# Fitting a nanobody to Desti_5033

How does a binder grip a surface that is both greasy and acidic? This site on Desti_5033, a bacterial nucleoid-associated protein, mixes nonpolar side chains with carboxylates and a glycine-rich loop.

Target: MFGMKDLIQQAQGLQAKLKDIQDDLAQKTVTGSAGGDMVIVEVSGSQEIISIKIEKELIDPNEMEFLQDLIVAATNDALKKSRDLLAEEMAKATGGLKIPGLF

Starting nanobody: QVQLQESGGGLVQAGGSLRLSCAASGTTLSNNLVGWYRQAPGKEREFVATILSGDYTRYADSVKGRFTISRDNAKNTVYLQMNSLKPEDTAVYYCAVWERVNLSEAYWGQGTQVTVSS

Co-folded model of the target and the binder:
Amino acid sequence: MFGMKDLIQQAQGLQAKLKDIQDDLAQKTVTGSAGGDMVIVEVSGSQEIISIKIEKELIDPNEMEFLQDLIVAATNDALKKSRDLLAEEMAKATGGLKIPGLF
Amino acid sequence: QVQLQESGGGLVQAGGSLRLSCAASGTTLSNNLVGWYRQAPGKEREFVATILSGDYTRYADSVKGRFTISRDNAKNTVYLQMNSLKPEDTAVYYCAVWERVNLSEAYWGQGTQVTVSS
Repeated sequence: MFGMKDLIQQAQGLQAKLKDIQDDLAQKTVTGSAGGDMVIVEVSGSQEIISIKIEKELIDPNEMEFLQDLIVAATNDALKKSRDLLAEEMAKATGGLKIPGLF
Repeated sequence: QVQLQESGGGLVQAGGSLRLSCAASGTTLSNNLVGWYRQAPGKEREFVATILSGDYTRYADSVKGRFTISRDNAKNTVYLQMNSLKPEDTAVYYCAVWERVNLSEAYWGQGTQVTVSS
């Protein structure tokens, strides 16, 4: 018969493993792009934006909305890949279990 | 549904010229980002040229001065004029379009073969 104390200890063990995975992922990077690499955004595995690279030929005052759209698209692409990386690493560590609400 | 059809490929001697066409349906090319890419056997697909709204163009260094991308809005078609062709230009050439609503993903055509003989 499992008591409340045993359930808490099991949950704490899982949380520690998940934190270790997230800390390791903060050291990894992924990139997103838009417009065939006209804008490239690099993010960490912890979804922190590291850099944005923009082709110099996009710098045109008459095309500012297009540039902004490209930056948004590349950033969202990078963030999606960062979330996918976390999901992949969690699946490896948990044997295929997904944890609702964690990611 | 967006569909792209490339045409104009073929066999040409080195130093010759070809004009590729990319006709679109299901989207208008005039307001979107359109590009040409190529893939040689055993290699990854590589960038060749793009044209934006406002007719700004960008080219790979390997093709600058030899290739010209252009657009005919009335025909909903983008062209790649390829001059001074070299054997290393041999590849399948693909047209791609990024719509303003999703600039992170492109629609691709099926490709057209260009073969440049020495």

Numbering runs sequentially along each chain, not by an antibody scheme. All structures and binding changes here are predicted, not measured. Each round is built on, and compared with, the best design so far.

## R to K at position 58

Problem: Would R to K at position 58, in CDR2, be a predicted gain or loss for binding?

Solution: Neither, so R58 stays. Lysine keeps the salt bridge to target E55 but stops touching target M38, a contact that seems dispensable here.

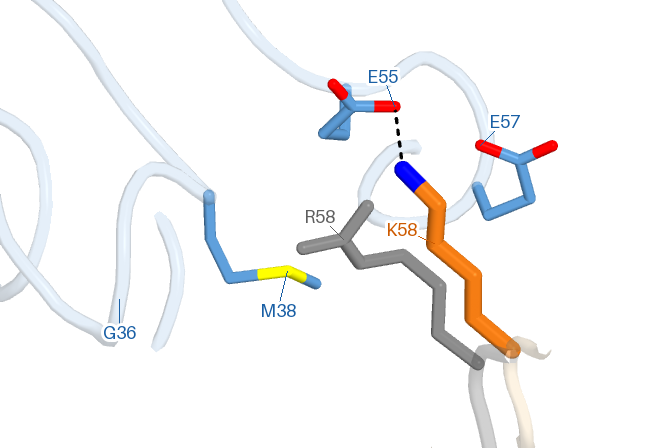
R to K at position 58 near target M38 and E55, with the old side chain gray, the new one orange and target residues blue. Throughout, dashed lines are the polar contacts of just the one model drawn; the discussion ignores those that don't recur across predictions.

## G to A at position 54

Problem: Would G to A at position 54, in CDR2, alter predicted binding?

Solution: Yes, it strengthens, and A54 is carried forward. The contacts do not explain why: glycine only grazes target E63, alanine has no steady partner, and binder L52 loses target M38. Alanine may restrain the flexible loop.

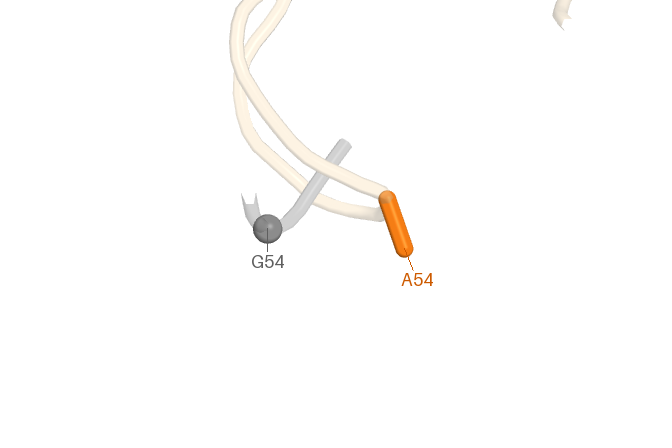
G to A at position 54, with the old binder overlaid on the new pose.

## L to M at position 33, Y to T at position 56

Problem: Do L to M at position 33 (CDR1) and Y to T at position 56 (CDR2) enhance predicted affinity?

Solution: Yes, and both are kept. Methionine covers target G35, M38 and F66, as leucine does. Tyrosine reaches target L58 and the E57 backbone, whereas threonine hydrogen-bonds to target D60 and E63. Binder S53 also gains a bond to E63, and binder L52 meets target M38 and E57. A small hydroxyl plausibly suits this acidic loop, but neither change can claim the credit alone.

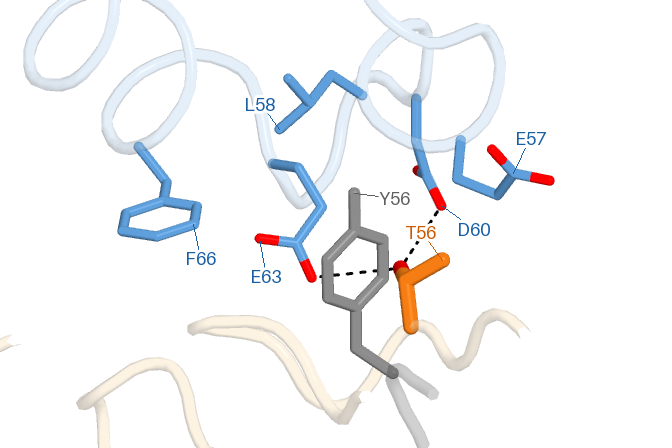
Y to T at position 56 near target E57, L58, D60 and E63.

## L to F at position 103

Problem: Would skipping L to F at position 103, in CDR3, mean missing a better binder?

Solution: No, predicted binding falls sharply. Phenylalanine keeps leucine's backbone hydrogen bond to target G35 and its packing against target F66, D69 and L70, although binder S53 loses its bond to target E63. The contacts explain little; the ring may fit this spot poorly.

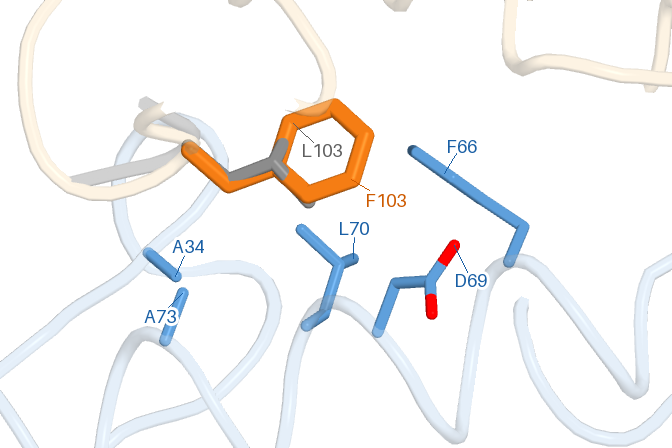
L to F at position 103 near target F66, D69 and L70.

## L to E at position 103

Problem: Is L to E at position 103 a predicted gain or loss?

Solution: A large loss. Glutamate keeps the bond to target G35 and adds one to the backbone of target L70, but leaves target F66 and brings negative charge beside target D69. Repulsion and lost nonpolar packing probably outweigh the new bond.

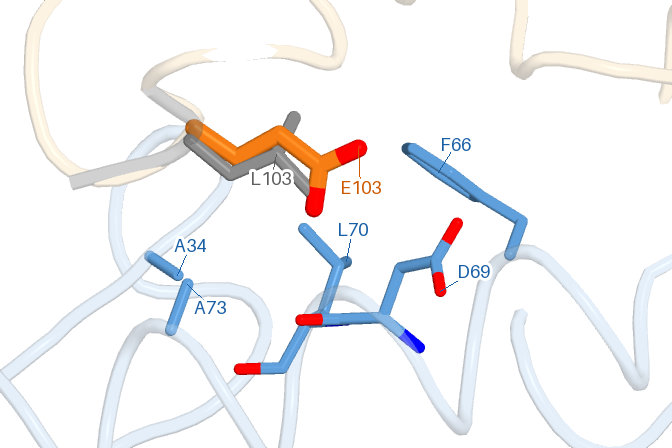
L to E at position 103 near target F66, D69 and L70.

## L to K at position 52

Problem: Would L to K at position 52, in CDR2, make the nanobody bind differently?

Solution: Yes, far more weakly in the prediction. Leucine nestles among target M38, E57, L58, E63 and F66; with lysine, no reliable placement emerges. Despite the nearby acids, this position seems to need a nonpolar side chain.

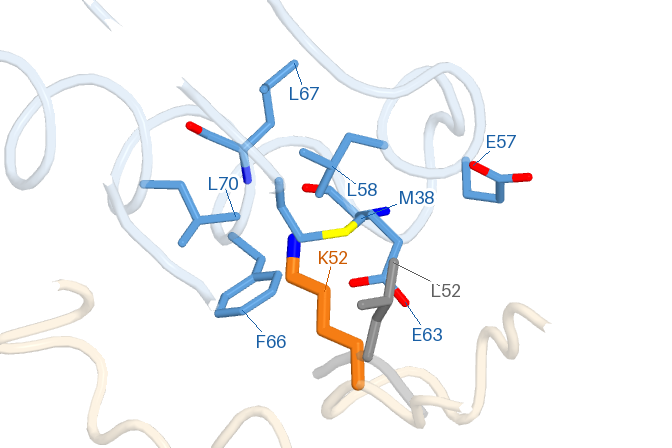
L to K at position 52, overlaid on the earlier pose near target M38, L58 and F66.

## D to N at position 55, S to R at position 104

Problem: Do D to N at position 55 (CDR2) and S to R at position 104 (CDR3) enhance computed affinity?

Solution: No, it is comparable, and neither is kept. Asparagine retains the backbone bond to target E63. Arginine adds a salt bridge to target D77, which serine merely touches. Water may compete for that bridge, limiting its value.

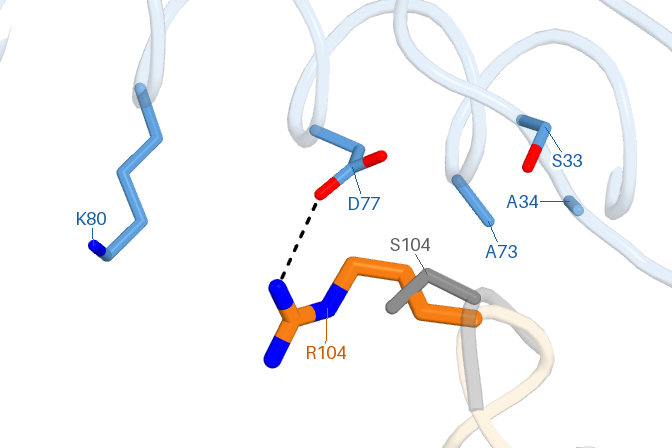
S to R at position 104 near target A73 and D77.

## M to L at position 33, L to V at position 52

Problem: Would passing over M to L at position 33 with L to V at position 52 forfeit a better binder?

Solution: No, predicted binding declines. Position 33 keeps its partners, but the shorter valine no longer reaches target M38, E57 or L58. Binder T50 picks up M38, while binder S53 and A54 lose contacts. Lost reach is the likelier cause, though the changes are not separated.

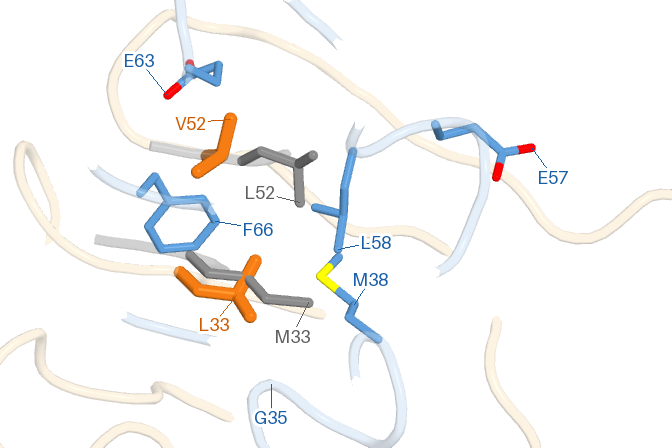
M to L at position 33 and L to V at position 52 near target M38, L58 and F66.

## A to G at position 54, L to I at position 103

Problem: Would A to G at position 54 with L to I at position 103 be a predicted gain or loss?

Solution: A large loss. Alanine by now rests against target N62 and E63, and glycine retains only the backbone bond to E63. Isoleucine, branching closer to the backbone, loses target D69. Binder S53, T56 and S104 also shed contacts. Either change could be responsible.

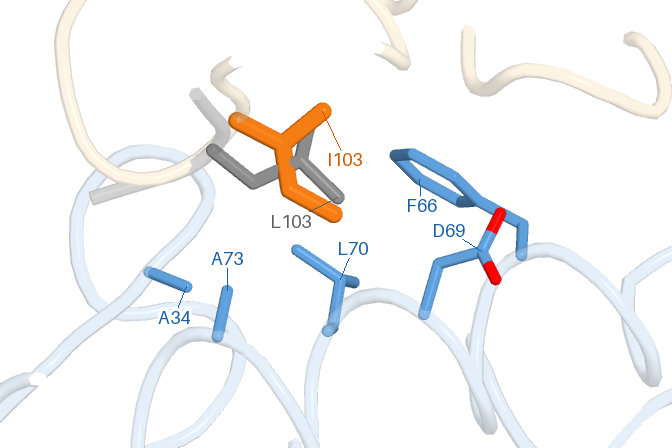
L to I at position 103 near target F66, D69 and L70.

## D to S at position 55

Problem: Would D to S at position 55 alter predicted binding?

Solution: Essentially no, so D55 stays. Both residues bond to target E63 through their own backbone, which probably explains why the side chain matters little.

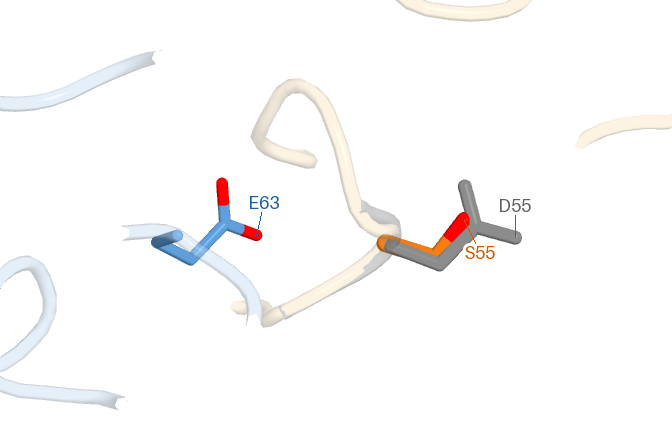
D to S at position 55 near target E63.

## W to Q at position 98

Problem: Does W to Q at position 98, in CDR3, enhance predicted affinity?

Solution: No, it is greatly diminished. Tryptophan lies against target G35 and G36, and the glutamine variant finds no dependable pose. Glycines leave the backbone exposed, likely suiting a broad, flat ring.

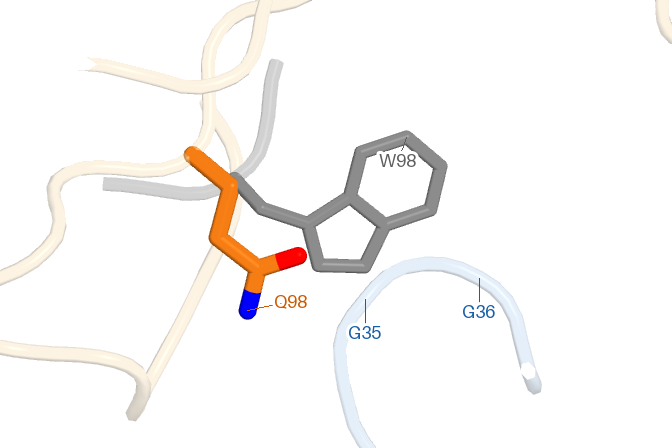
W to Q at position 98 near target G35 and G36.

## T to E at position 56

Problem: Would leaving out T to E at position 56 mean missing a better binder?

Solution: No, modelled binding weakens. Glutamate still touches target D60 and E63 but loses threonine's hydrogen bonds to both. Replacing a donor with a negative charge beside D60 probably turns attraction into repulsion.

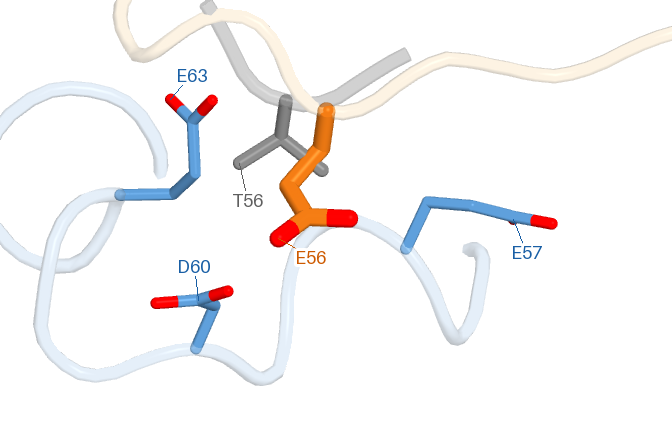
T to E at position 56 near target D60 and E63.

## S to Y at position 53, L to S at position 103

Problem: Is S to Y at position 53 (CDR2) with L to S at position 103 a predicted gain or loss?

Solution: A large loss. Tyrosine preserves the contacts with target E63 and F66. Serine at 103 keeps the bond to target G35 but abandons target F66, D69 and L70, while binder R100 gains a salt bridge to target E65. The lost packing is the main suspect, though it is not isolated.

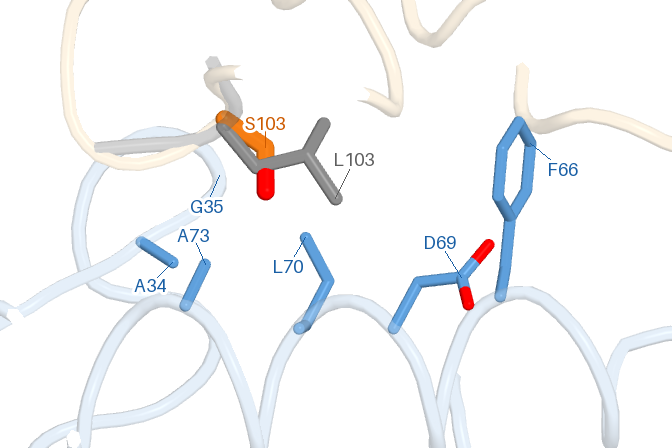
L to S at position 103 near target G35, F66, D69 and L70.

## L to E at position 52, T to L at position 57

Problem: Would L to E at position 52 with T to L at position 57, both in CDR2, alter binding?

Solution: Yes, it is predicted to be much weaker. Glutamate packs only against target F66 and sits near the like-charged target E63. Position 57 goes from brushing target E57 to no steady contact. Binder S53 and A54 lose contacts as binder Y37, F47 and R58 gain others, suggesting a shifted pose, plausibly driven by the charge at 52.

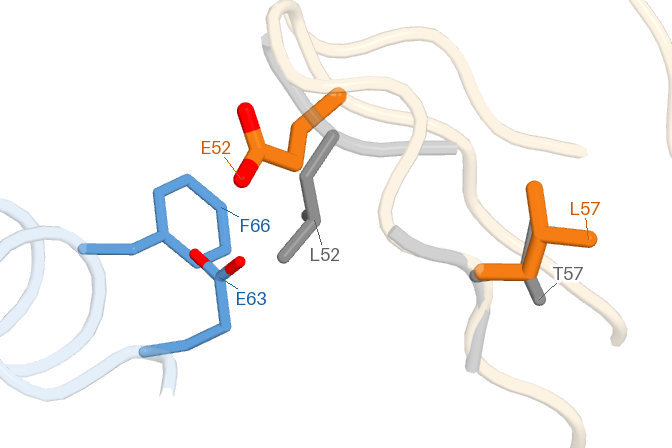
L to E at position 52 and T to L at position 57 near target E63 and F66, with the old binder overlaid on the new pose.

## A to R at position 54, R to S at position 58

Problem: Do A to R at position 54 and R to S at position 58 enhance computed affinity?

Solution: No, it is comparable, and neither is kept. Arginine at 54 matches alanine's contacts with target N62 and E63. Serine gives up target M38 and the salt bridges to target E55 and E57. Those bridges may be worth little, or the changes may offset each other.

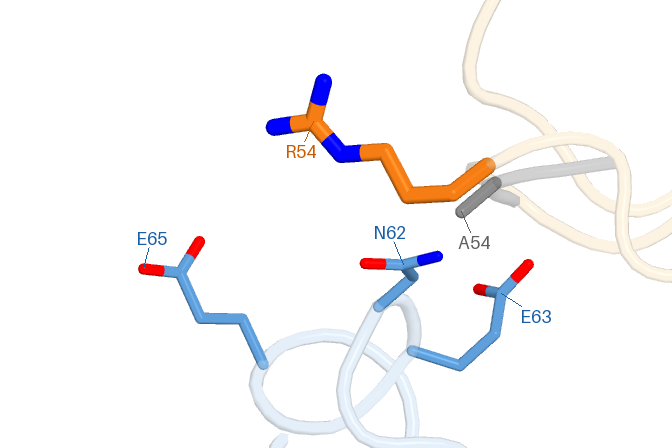
A to R at position 54 near target N62, E63 and E65.

## S to P at position 53

Problem: Would omitting S to P at position 53 forfeit a better binder?

Solution: No, predicted binding is about the same, and S53 stays. Proline, lacking a backbone NH, loses the bond to target E63 but still touches target F66. Binder L52 loses target E57 and F66. The neighbouring bonds to E63 may suffice.

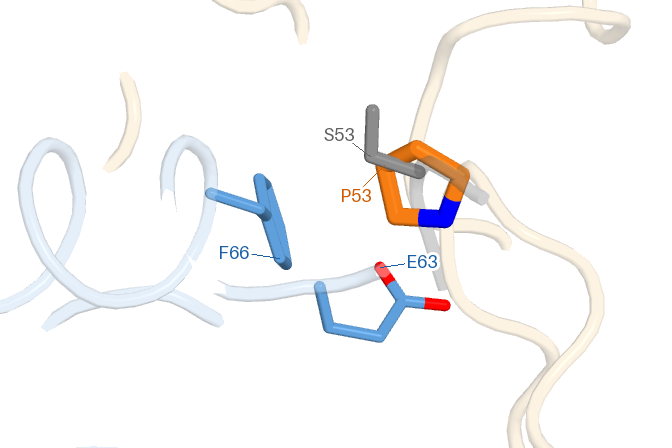
S to P at position 53 near target E63 and F66.

## S to I at position 53

Problem: Would S to I at position 53 be a predicted gain or loss?

Solution: Neither, so S53 stays. Isoleucine keeps the backbone bond to target E63 and the contact with target F66, while binder L52 loses target E57. Extra nonpolar bulk apparently adds little here.

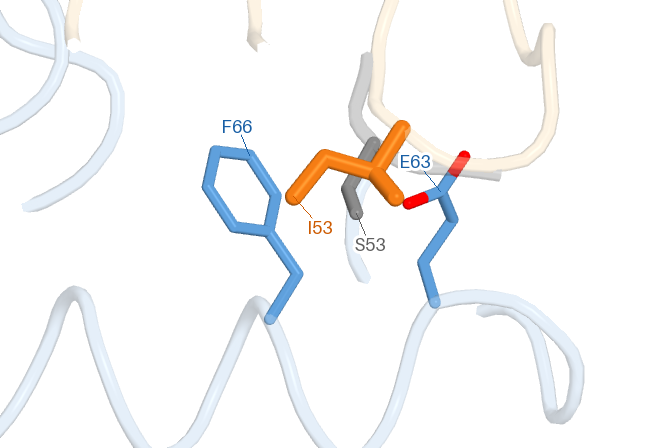
S to I at position 53 near target E63 and F66.

## M to Q at position 33

Problem: Would M to Q at position 33 alter predicted binding?

Solution: Yes, it strengthens, and Q33 is kept. Glutamine gives up target M38, and binder L52 loses target E57, but the new side chain still packs against target G35 and F66 and hydrogen-bonds to the G35 backbone. Satisfying that exposed backbone probably outweighs the lost packing.

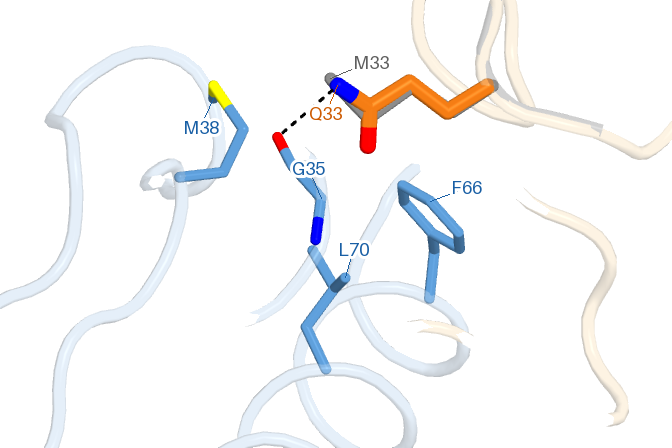
M to Q at position 33 near target G35, M38 and F66.

## What the target wants

The best design overall carries Q33, A54 and T56. Its modelled interface is confident, and it is predicted to bind far better than the starting nanobody.

Final nanobody: QVQLQESGGGLVQAGGSLRLSCAASGTTLSNNQVGWYRQAPGKEREFVATILSADTTRYADSVKGRFTISRDNAKNTVYLQMNSLKPEDTAVYYCAVWERVNLSEAYWGQGTQVTVSS

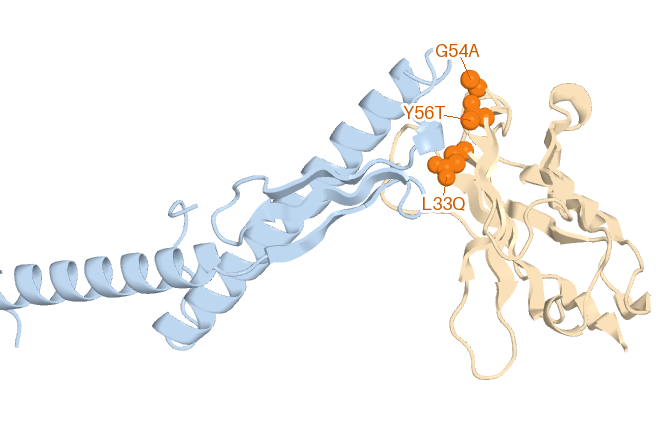
The final complex, with the target pale blue, the binder pale orange and side chains that differ from the start as orange spheres.

The predictions favor leucine at binder positions 52 and 103, covering the target's nonpolar patch of M38, L58, F66 and L70. At the target's G35 and G36, they favor a flat tryptophan at binder position 98 and a hydrogen-bonding glutamine at 33. Beside target D60, N62 and E63, they favor alanine over glycine at binder position 54 and a small hydrogen-bond donor, threonine, at 56.

Binder positions 53 and 55 appear tolerant, and variants that add or remove salt bridges at 104 or 58 show no clear predicted change. The predictions argue against charge at 52 or 103, an acid at 56, replacing W98 with glutamine, and reshaping either leucine, even with another nonpolar residue.